The target was the ribosomal silencing factor RsfS from a Terriglobia bacterium. Its binding site spanned a strand surface bearing tryptophan and leucines, a neighboring helical stretch, and the loops around them.

Target sequence: MSTPTWLVAVRAAESKKASDIKVLDLTGITSFADFFVICTGGNQRQIQAISDEVGLQLKQQAGELPISLEGYNQAEWILADYGDLLVHIFSTKAREYYDLERLWRSAKTVAIPAA

The starting binder was a 67-residue minibinder: SEREELRELYDSLIEYIRELEAELEFGDDDEEDEEEKEIARIFLRFMMRMLPSVEKELAELEEEERQ

The predicted pose of the binder on its target:
């Protein structure tokens, strides 16, 4: 039994003080991906640090490397694509403006276990 | 239902794509708008990646209902 990759990403984001962490379960809706992890960083450096830590922990704990990583330098929205898991790291402004969660309003929110 | 949820997702994707395309085509060209346009391009690419999968799954469900 291994730790779910979405939980590895959540714990990594928590360790870098990400806020408003949400996990969406897409498996009952589409085959595009299994889970989204969505979170917020307070500034460019923190958003990049969250992305770096997510990548480190997924590699170390699950052997997962990203298929692609978009938006790293600007760090208003980093989209880290791990195939069945997509990790979205937003600034507050970008998260509110694009409202990605409206798109997936039918998806179940996964309860995050206490650490 | 699965079909209704997938149709809702498809409609939402189309709506987002249209909004992003308008932002990129008709937005102001100053420096602040260029940063917003770059974020919009990432979002558009993401929506465009999802669209074929959703279209295929929806077409398969509609075909099954006709059989």
């Amino acid at each position: 039994m291994s730790t779910p990759t979405w939980l590895v990403a959540v714990r990594a984001a928590e360790s870098k003080k990400a806020s408003d962490i949400k996990v969406l379960d897409l498996t009952g809706i589409t085959s595009f991906a299994d889970f989204f992890v969505i979170c917020t960083g307070g500034n460019q450096r923190q958003i990049q640090a969250i992305s770096d830590e997510v990548g480190l922990q997924l590699k170390q704990q699950a052997g997962e490397l990203p298929i692609s990583l978009e938006g790293y330098n600007q760090a208003e929205w980093i989209l880290a694509d791990y195939g069945d898991l997509l990790v979205h790291i937003f600034s507050t402004k970008a998260r509110e403006y694009y409202d990605l969660e409206r798109l997936w309003r039918s998806a179940k929110t996964v309860a995050i276990p206490a650490a | 239902s699965e079909r209704e949820e997938l149709r809702e997702l498809y409609d939402s994707l189309i709506e987002y794509i249209r909004e992003l395309e308008a932002e990129l085509e008709f937005g102001d060209d100053d420096e602040e708008d260029e940063e917003e346009k770059e974020i919009a391009r990432i979002f558009l690419r993401f929506m465009m990646r999802m669209l074929p999968s959703v279209e295929k799954e929806l077409a398969e469900l509609e075909e099954e209902e006709r059989q």

Binder helix 1 lay along target L103, W104, R105 and S106. Helix 2 crossed target W77, L79, Y98 and L100 and reached the loop holding T30, S31 and F32. All structures and binding effects described here were computed, and however reasonable they seem, none was measured. Each step placed mutations in the binder and was compared with the working design, the best one up to that point.

## Step 1: R45A and F46Y

R45A with F46Y was disfavored by the calculation, and the variant had no reliable pose. Binder R45 had formed a salt bridge with target E70, while binder F46 had filled a pocket lined by target F32, F36, W77, L79, L86, H88 and L100. Alanine cannot keep that bridge, and tyrosine would bring a hydroxyl into largely nonpolar surroundings. The starting design remained the working design.

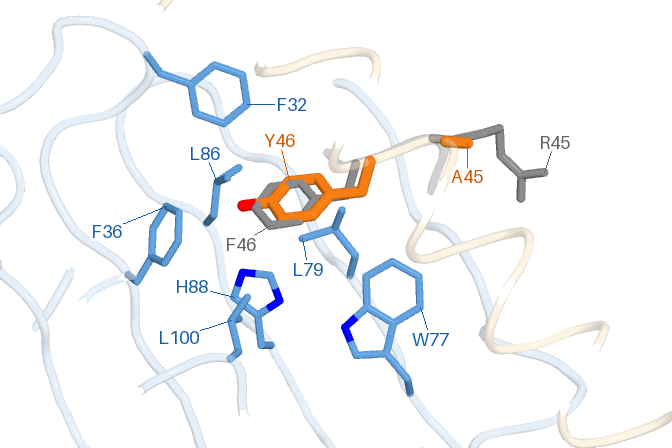
F46Y and R45A are shown with target F32, F36, W77 and L79, with old side chains in gray, new ones in orange and target residues in blue. The close-ups each come from a single predicted structure, whose polar contacts are dashed; a bond that most other predictions lack is treated as absent in the text.

## Step 2: F43Y and F46Y

Computed binding went down with F43Y and F46Y, which were dropped. Binder F43 had rested against target W77, Y98 and L100, beside the pocket. Again no dependable pose emerged. The recurrence of F46Y suggested a cost for burying its hydroxyl, although it was never tried alone.

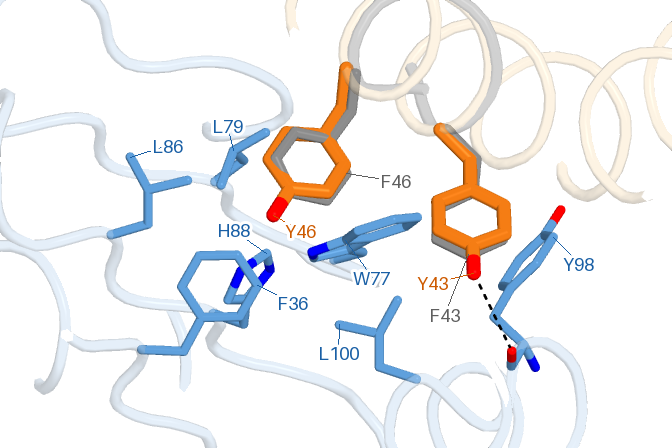
F43Y and F46Y are shown with target W77, L79, Y98 and L100.

## Step 3: E35F and A40E

E35F with A40E left computed binding about the same and was not kept. Binder F35 lay against target Q74 and E76 and made a backbone hydrogen bond to Q74, which glutamate had only grazed. Binder position 40 lost its backbone hydrogen bond to target Y98, as did the side chain of binder Y16 to that residue's backbone. Gains and losses may have canceled.

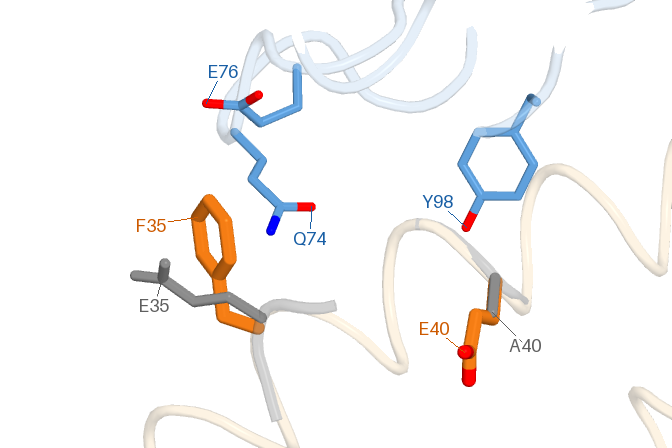
E35F and A40E are shown with target Q74, E76 and Y98.

## Step 4: E5K and R45H

The calculation was indifferent to E5K with R45H, so the working design stood. Binder K5 only brushed target I29 and S106, and binder H45 gave up the salt bridge to target E70, while binder L9 gained contact with target I29 and T30. The bridge thus seemed dispensable, pointing further toward F46Y as the problem in step 1.

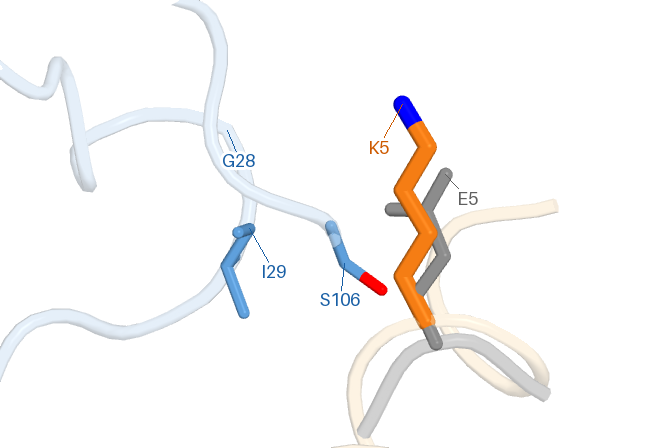
E5K is shown with target G28, I29 and S106.

## Step 5: L9K and E57L

L9K with E57L lowered computed binding and was discarded. Binder L9 had packed against target L103 and W104, and binder E57 had hydrogen bonded to the side chain and backbone of target S31. The variant could not be placed with confidence. Lysine would put a charge on a hydrophobic patch and leucine cannot form those hydrogen bonds, so either could have contributed.

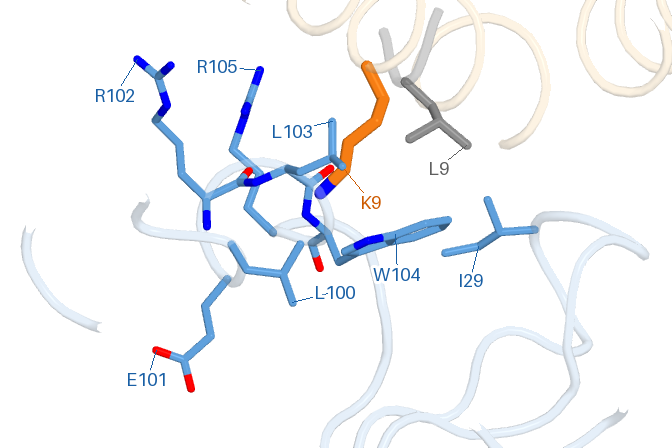
L9K, laid onto the earlier design's pose, is shown with target I29, L103 and W104.

## Step 6: L9A and E15D

With L9A and E15D, computed binding held level, and neither was retained. Binder A9 still met target W104 but no longer reached L103. Binder position 15 made no lasting contact with either side chain. Position 9 apparently tolerated a smaller nonpolar residue.

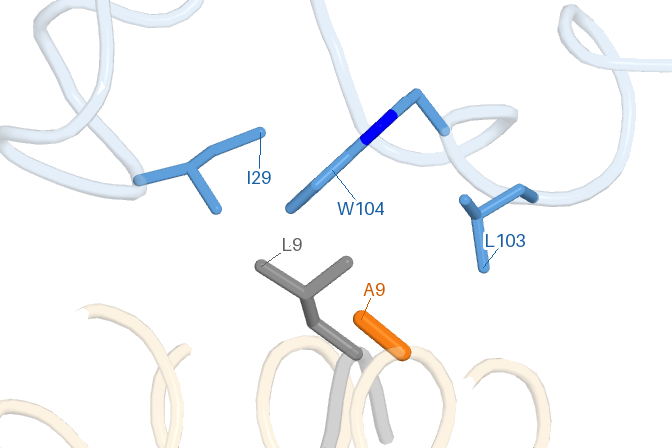
L9A is shown with target I29, L103 and W104.

## Step 7: A40E and E57Q

A40E with E57Q was neither favored nor disfavored, and was set aside. Binder position 40 again lost its backbone hydrogen bond to target Y98, and binder Q57 lost the bonds to target S31. Meanwhile binder S53 hydrogen bonded to target T30 and binder R49 paired with target E70, perhaps compensating. That the S31 bonds could go made L9K the likelier cause in step 5.

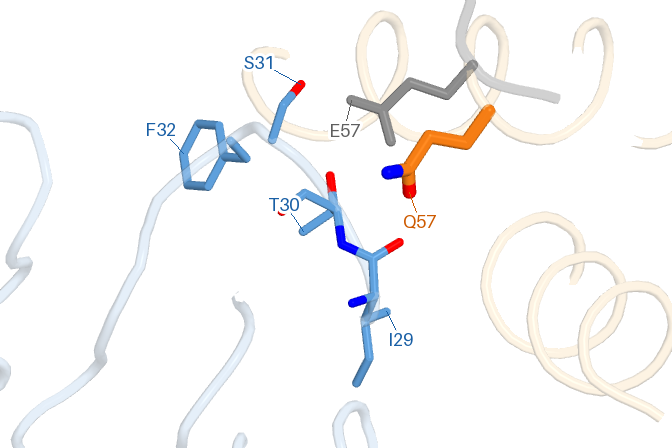
E57Q is shown with target I29, T30, S31 and F32.

## Step 8: R49F and M50Q

The calculation disfavored R49F with M50Q, and they went no further. Binder R49 had formed a salt bridge with target D81, and binder M50 had lain against target F32 and W104. The pair removed a charge facing an acid and put an amide against aromatic rings. Either mismatch might explain why no trustworthy pose was found.

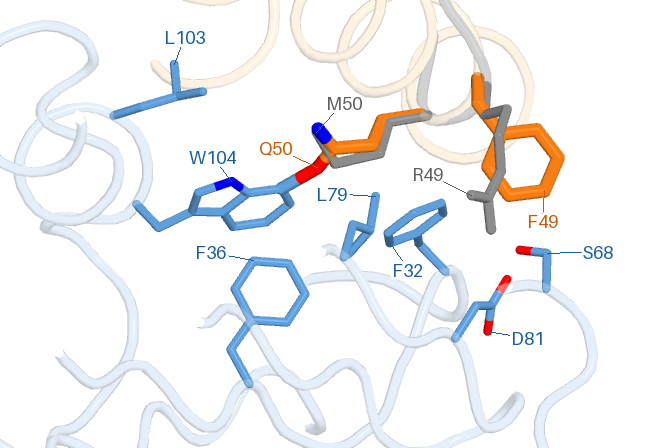
R49F and M50Q are shown with target F32, D81 and W104.

## Step 9: L13K and F43D

Computed binding fell sharply with L13K and F43D, which were rejected. Binder L13 had covered target L103, and binder F43 had covered target W77, Y98 and L100. No convincing pose remained. Both mutations put charges on hydrophobic surfaces, where shedding water would probably be costly.

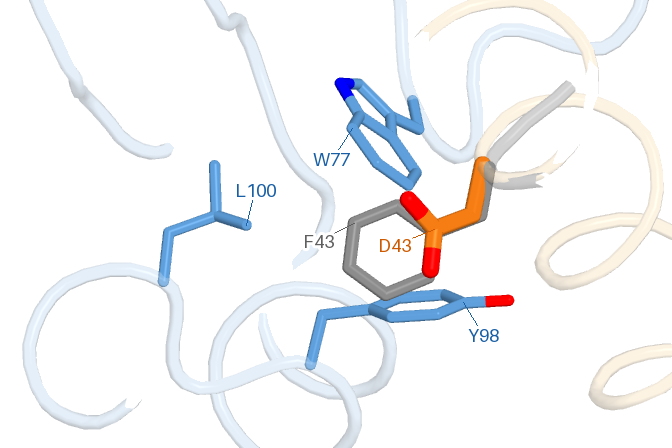
F43D is shown with target W77, Y98 and L100.

## Step 10: E23I and E35R

E23I and E35R made little difference to computed binding and were not carried forward. Both original glutamates had scarcely reached the target. Binder I23 now packed against target Y97, and binder R35 met target Q74 and formed a salt bridge with E76. However, binder E8 lost its bridge to target R105, and binder I39 left target W77, possibly offsetting these additions.

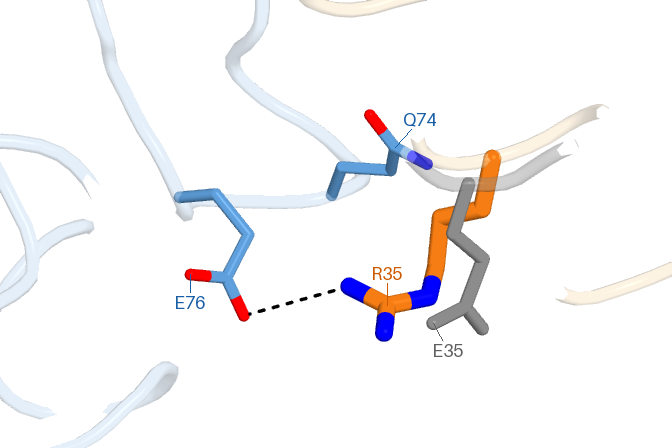
E35R is shown with target Q74 and E76.

## Step 11: L6V and E57V

L6V with E57V was neutral in the calculation, leaving the starting design in place. Binder position 6 stayed at the fringe of the target loop. Binder V57 traded the hydrogen bonds to target S31 for packing against I29 and T30, and binder S53 again bonded to T30. This loop seemed to accept either polar or nonpolar contact.

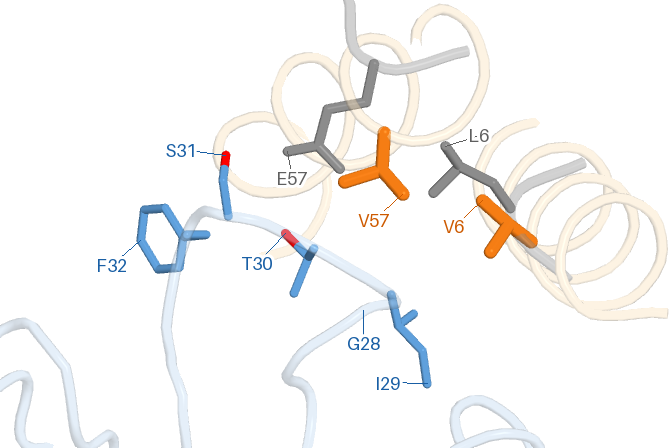
L6V and E57V are shown with target G28, I29, T30 and S31.

## Step 12: E2R and Y16R

E2R with Y16R was favored by the calculation and became the working design. Binder E2 had made no steady contact, whereas R2 hydrogen bonded to the backbone of target I29. Binder Y16 had bonded to target R102 and the Y98 backbone and packed against L103, yet R16 only grazed Y97 and Y98. With so much contact lost, the contacts did not readily explain the gain.

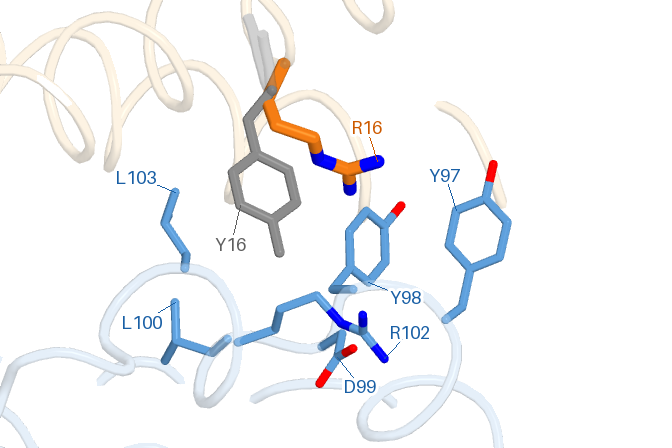
Y16R is shown with target Y97, Y98, D99, R102 and L103.

## Step 13: R2E and L6I

Computed binding barely moved with R2E and L6I, which were not adopted. Restoring binder E2 removed the hydrogen bond to target I29, and binder I6 touched I29 more lightly than leucine had. Binder E57 also lost its hold on target T30 and S31. Since R2 could be reverted here, Y16R probably mattered more in step 12, though L6I clouded the comparison.

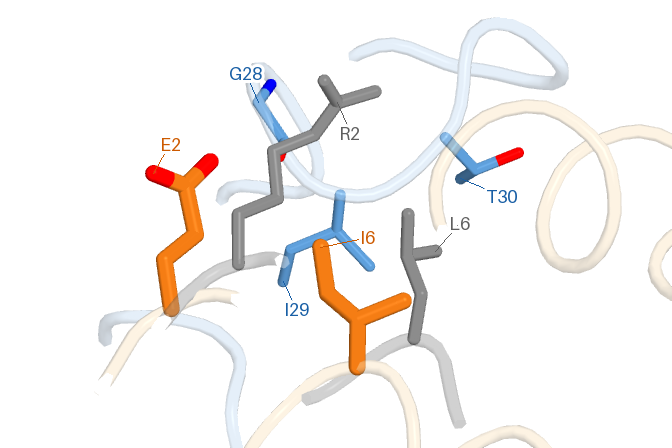
R2E and L6I are shown with target G28, I29 and T30.

## Step 14: E5I and F43M

Computed binding went up with E5I and F43M, and both joined the working design. Binder I5 kept the contact with target S106 and added I29, a natural partner for a branched nonpolar side chain. Binder M43 lay against target W77 and Y98 just as phenylalanine had, staying hydrophobic with more flexibility. The new I29 contact offered a plausible explanation, but neither mutation was tested alone.

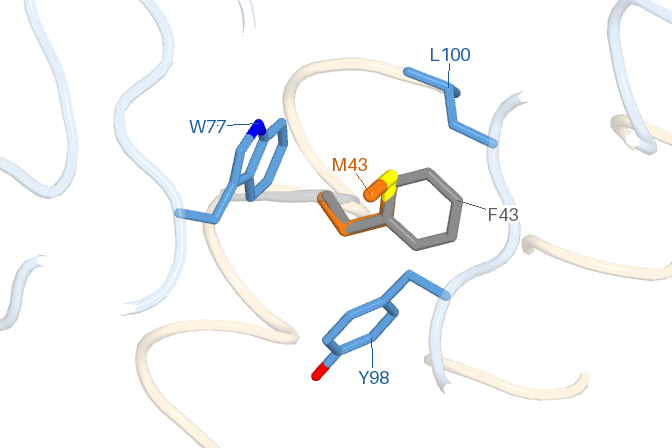
F43M is shown with target W77, Y98 and L100.

## Step 15: E35T and R49V

The pair E35T and R49V was disfavored by the calculation and left behind. Binder T35 lost the backbone hydrogen bond that E35 had by then formed with target Q74. Binder V49 still touched target F32 but could not pair with D81. As in step 8, a decline accompanied the removal of R49, suggesting that its salt bridge mattered.

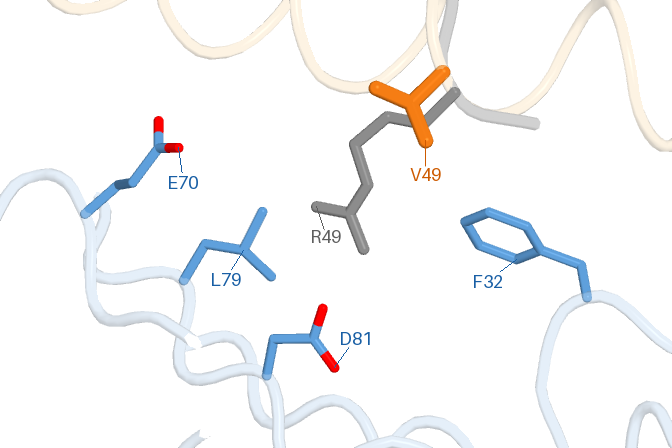
R49V is shown with target F32, E70, L79 and D81.

## Step 16: S12E and E57D

S12E with E57D raised computed binding, giving a new working design. Binder S12 had hardly reached target L103 and R105, whereas E12 packed against the first and formed a salt bridge with the second. The shorter binder D57 preserved hydrogen bonds to target T30 and S31. Binder R16 also bonded to the backbone of target D99, and binder M43 reached target L100. The added charge pair may have helped, but the credit belonged to both mutations together.

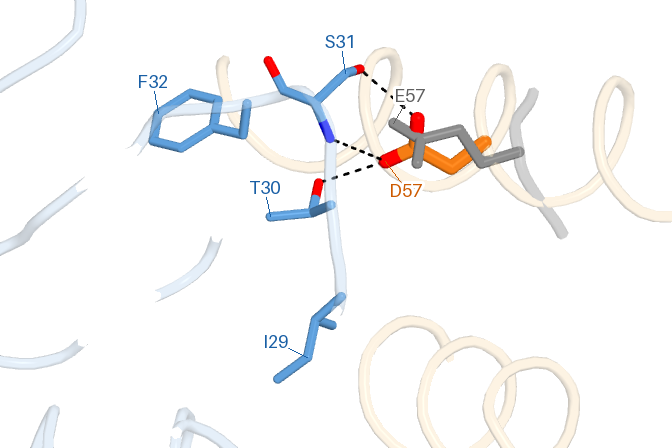
E57D is shown with target I29, T30, S31 and F32.

## Step 17: E23L and F46W

E23L and F46W brought computed binding down and were not kept. Binder position 23 lost its faint contact with target Y97. Binder W46 touched the same pocket residues as phenylalanine, but binder M47 came away from target L103 and binder R49 from target F32. The larger ring may have crowded the pocket and displaced its neighbors.

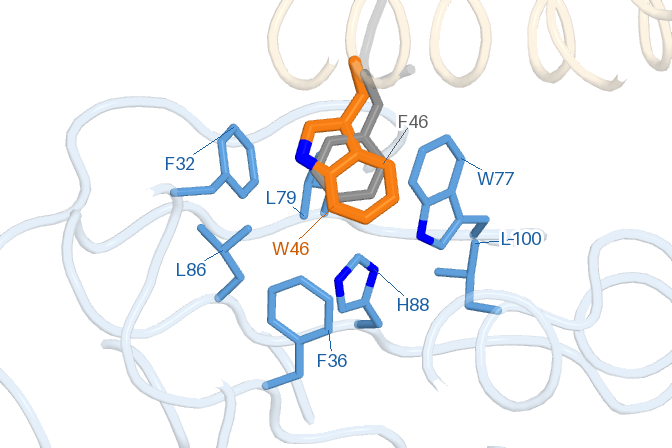
F46W is shown with target F32, F36, W77, L79 and L100.

## Step 18: M43Q and S53Q

M43Q with S53Q was strongly disfavored by the calculation and was dropped. Binder Q43 still met target W77 and Y98 but lost L100. Binder Q53 added target S31 to its F32 contact, while binder R49 lost F32. These modest shifts hardly matched the size of the fall. Burying a polar amide at position 43 was a plausible cause, consistent with the declines involving tyrosine and aspartate there.

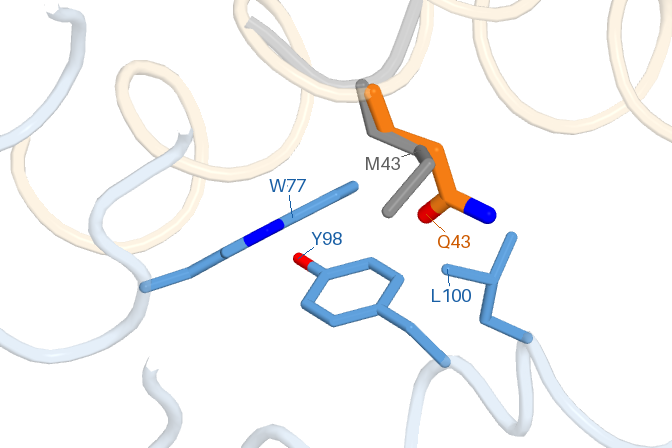
M43Q is shown with target W77, Y98 and L100.

## Step 19: E38A and F46L

E38A with F46L left computed binding essentially unchanged, so the working design stayed. Binder position 38 only skimmed target Q74, before and after. Binder L46 kept target F32, W77, L79 and L100 but no longer reached F36, L86 or H88. Binder M50 picked up target F36 and L103, perhaps making up for the smaller side chain.

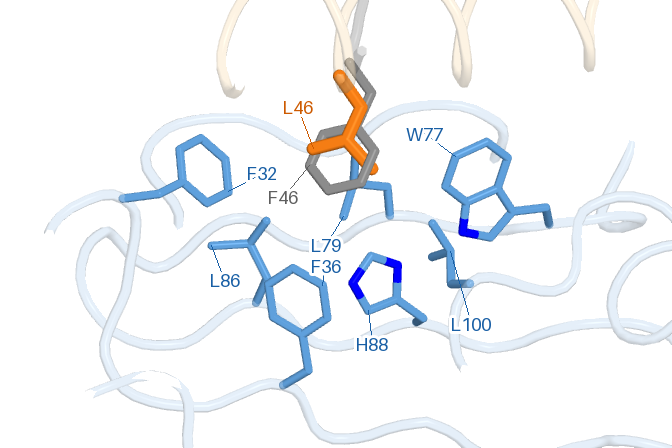
F46L is shown with target F32, F36, W77, L79 and L100.

## The final design

The best design came from step 16 and carried E2R, E5I, S12E, Y16R, F43M and E57D. Its computed binding was far better than that of the start, and its interface was predicted with confidence.

Final sequence: SRREILRELYDELIERIRELEAELEFGDDDEEDEEEKEIARIMLRFMMRMLPSVEKDLAELEEEERQ

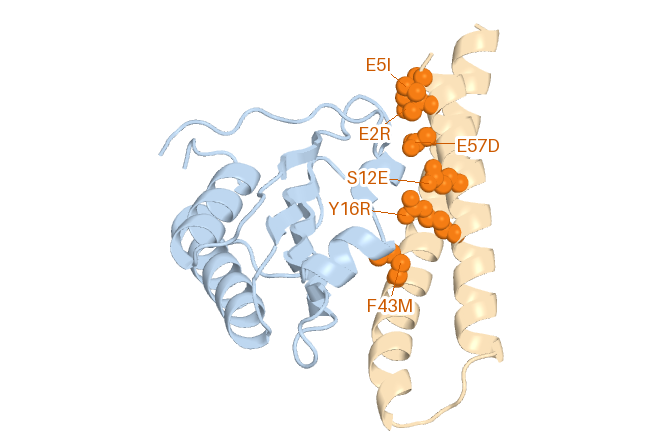
The whole final complex is shown with the target in pale blue, the binder in pale orange and the side chains that differ from the start as orange spheres.

## What the target wanted

The predictions favored a hydrophobic center on binder helix 2. Position 46 suited phenylalanine, or leucine at no evident cost, in the pocket around target F32, W77, L79 and L100. Position 43 suited methionine or phenylalanine against target W77 and Y98, and binder M50 covered target F32 and W104. On helix 1, the favored designs had nonpolar residues at positions 5, 9 and 13, facing target I29, L103 and W104.

Around this center, the predictions favored binder R49 opposite target D81, E12 opposite target R105, and R16 near the backbone of target Y98 and D99. Binder D57 hydrogen bonded to target T30 and S31, though that position was permissive. Extra contacts from binder positions 23 and 35 brought no net predicted gain.

Since mutations always came in pairs, the cautions were inferences. The predictions argued against polar or charged side chains at binder positions 43 and 50, lysine at 9 or 13, tyrosine or tryptophan at 46, and giving up the arginine at 49.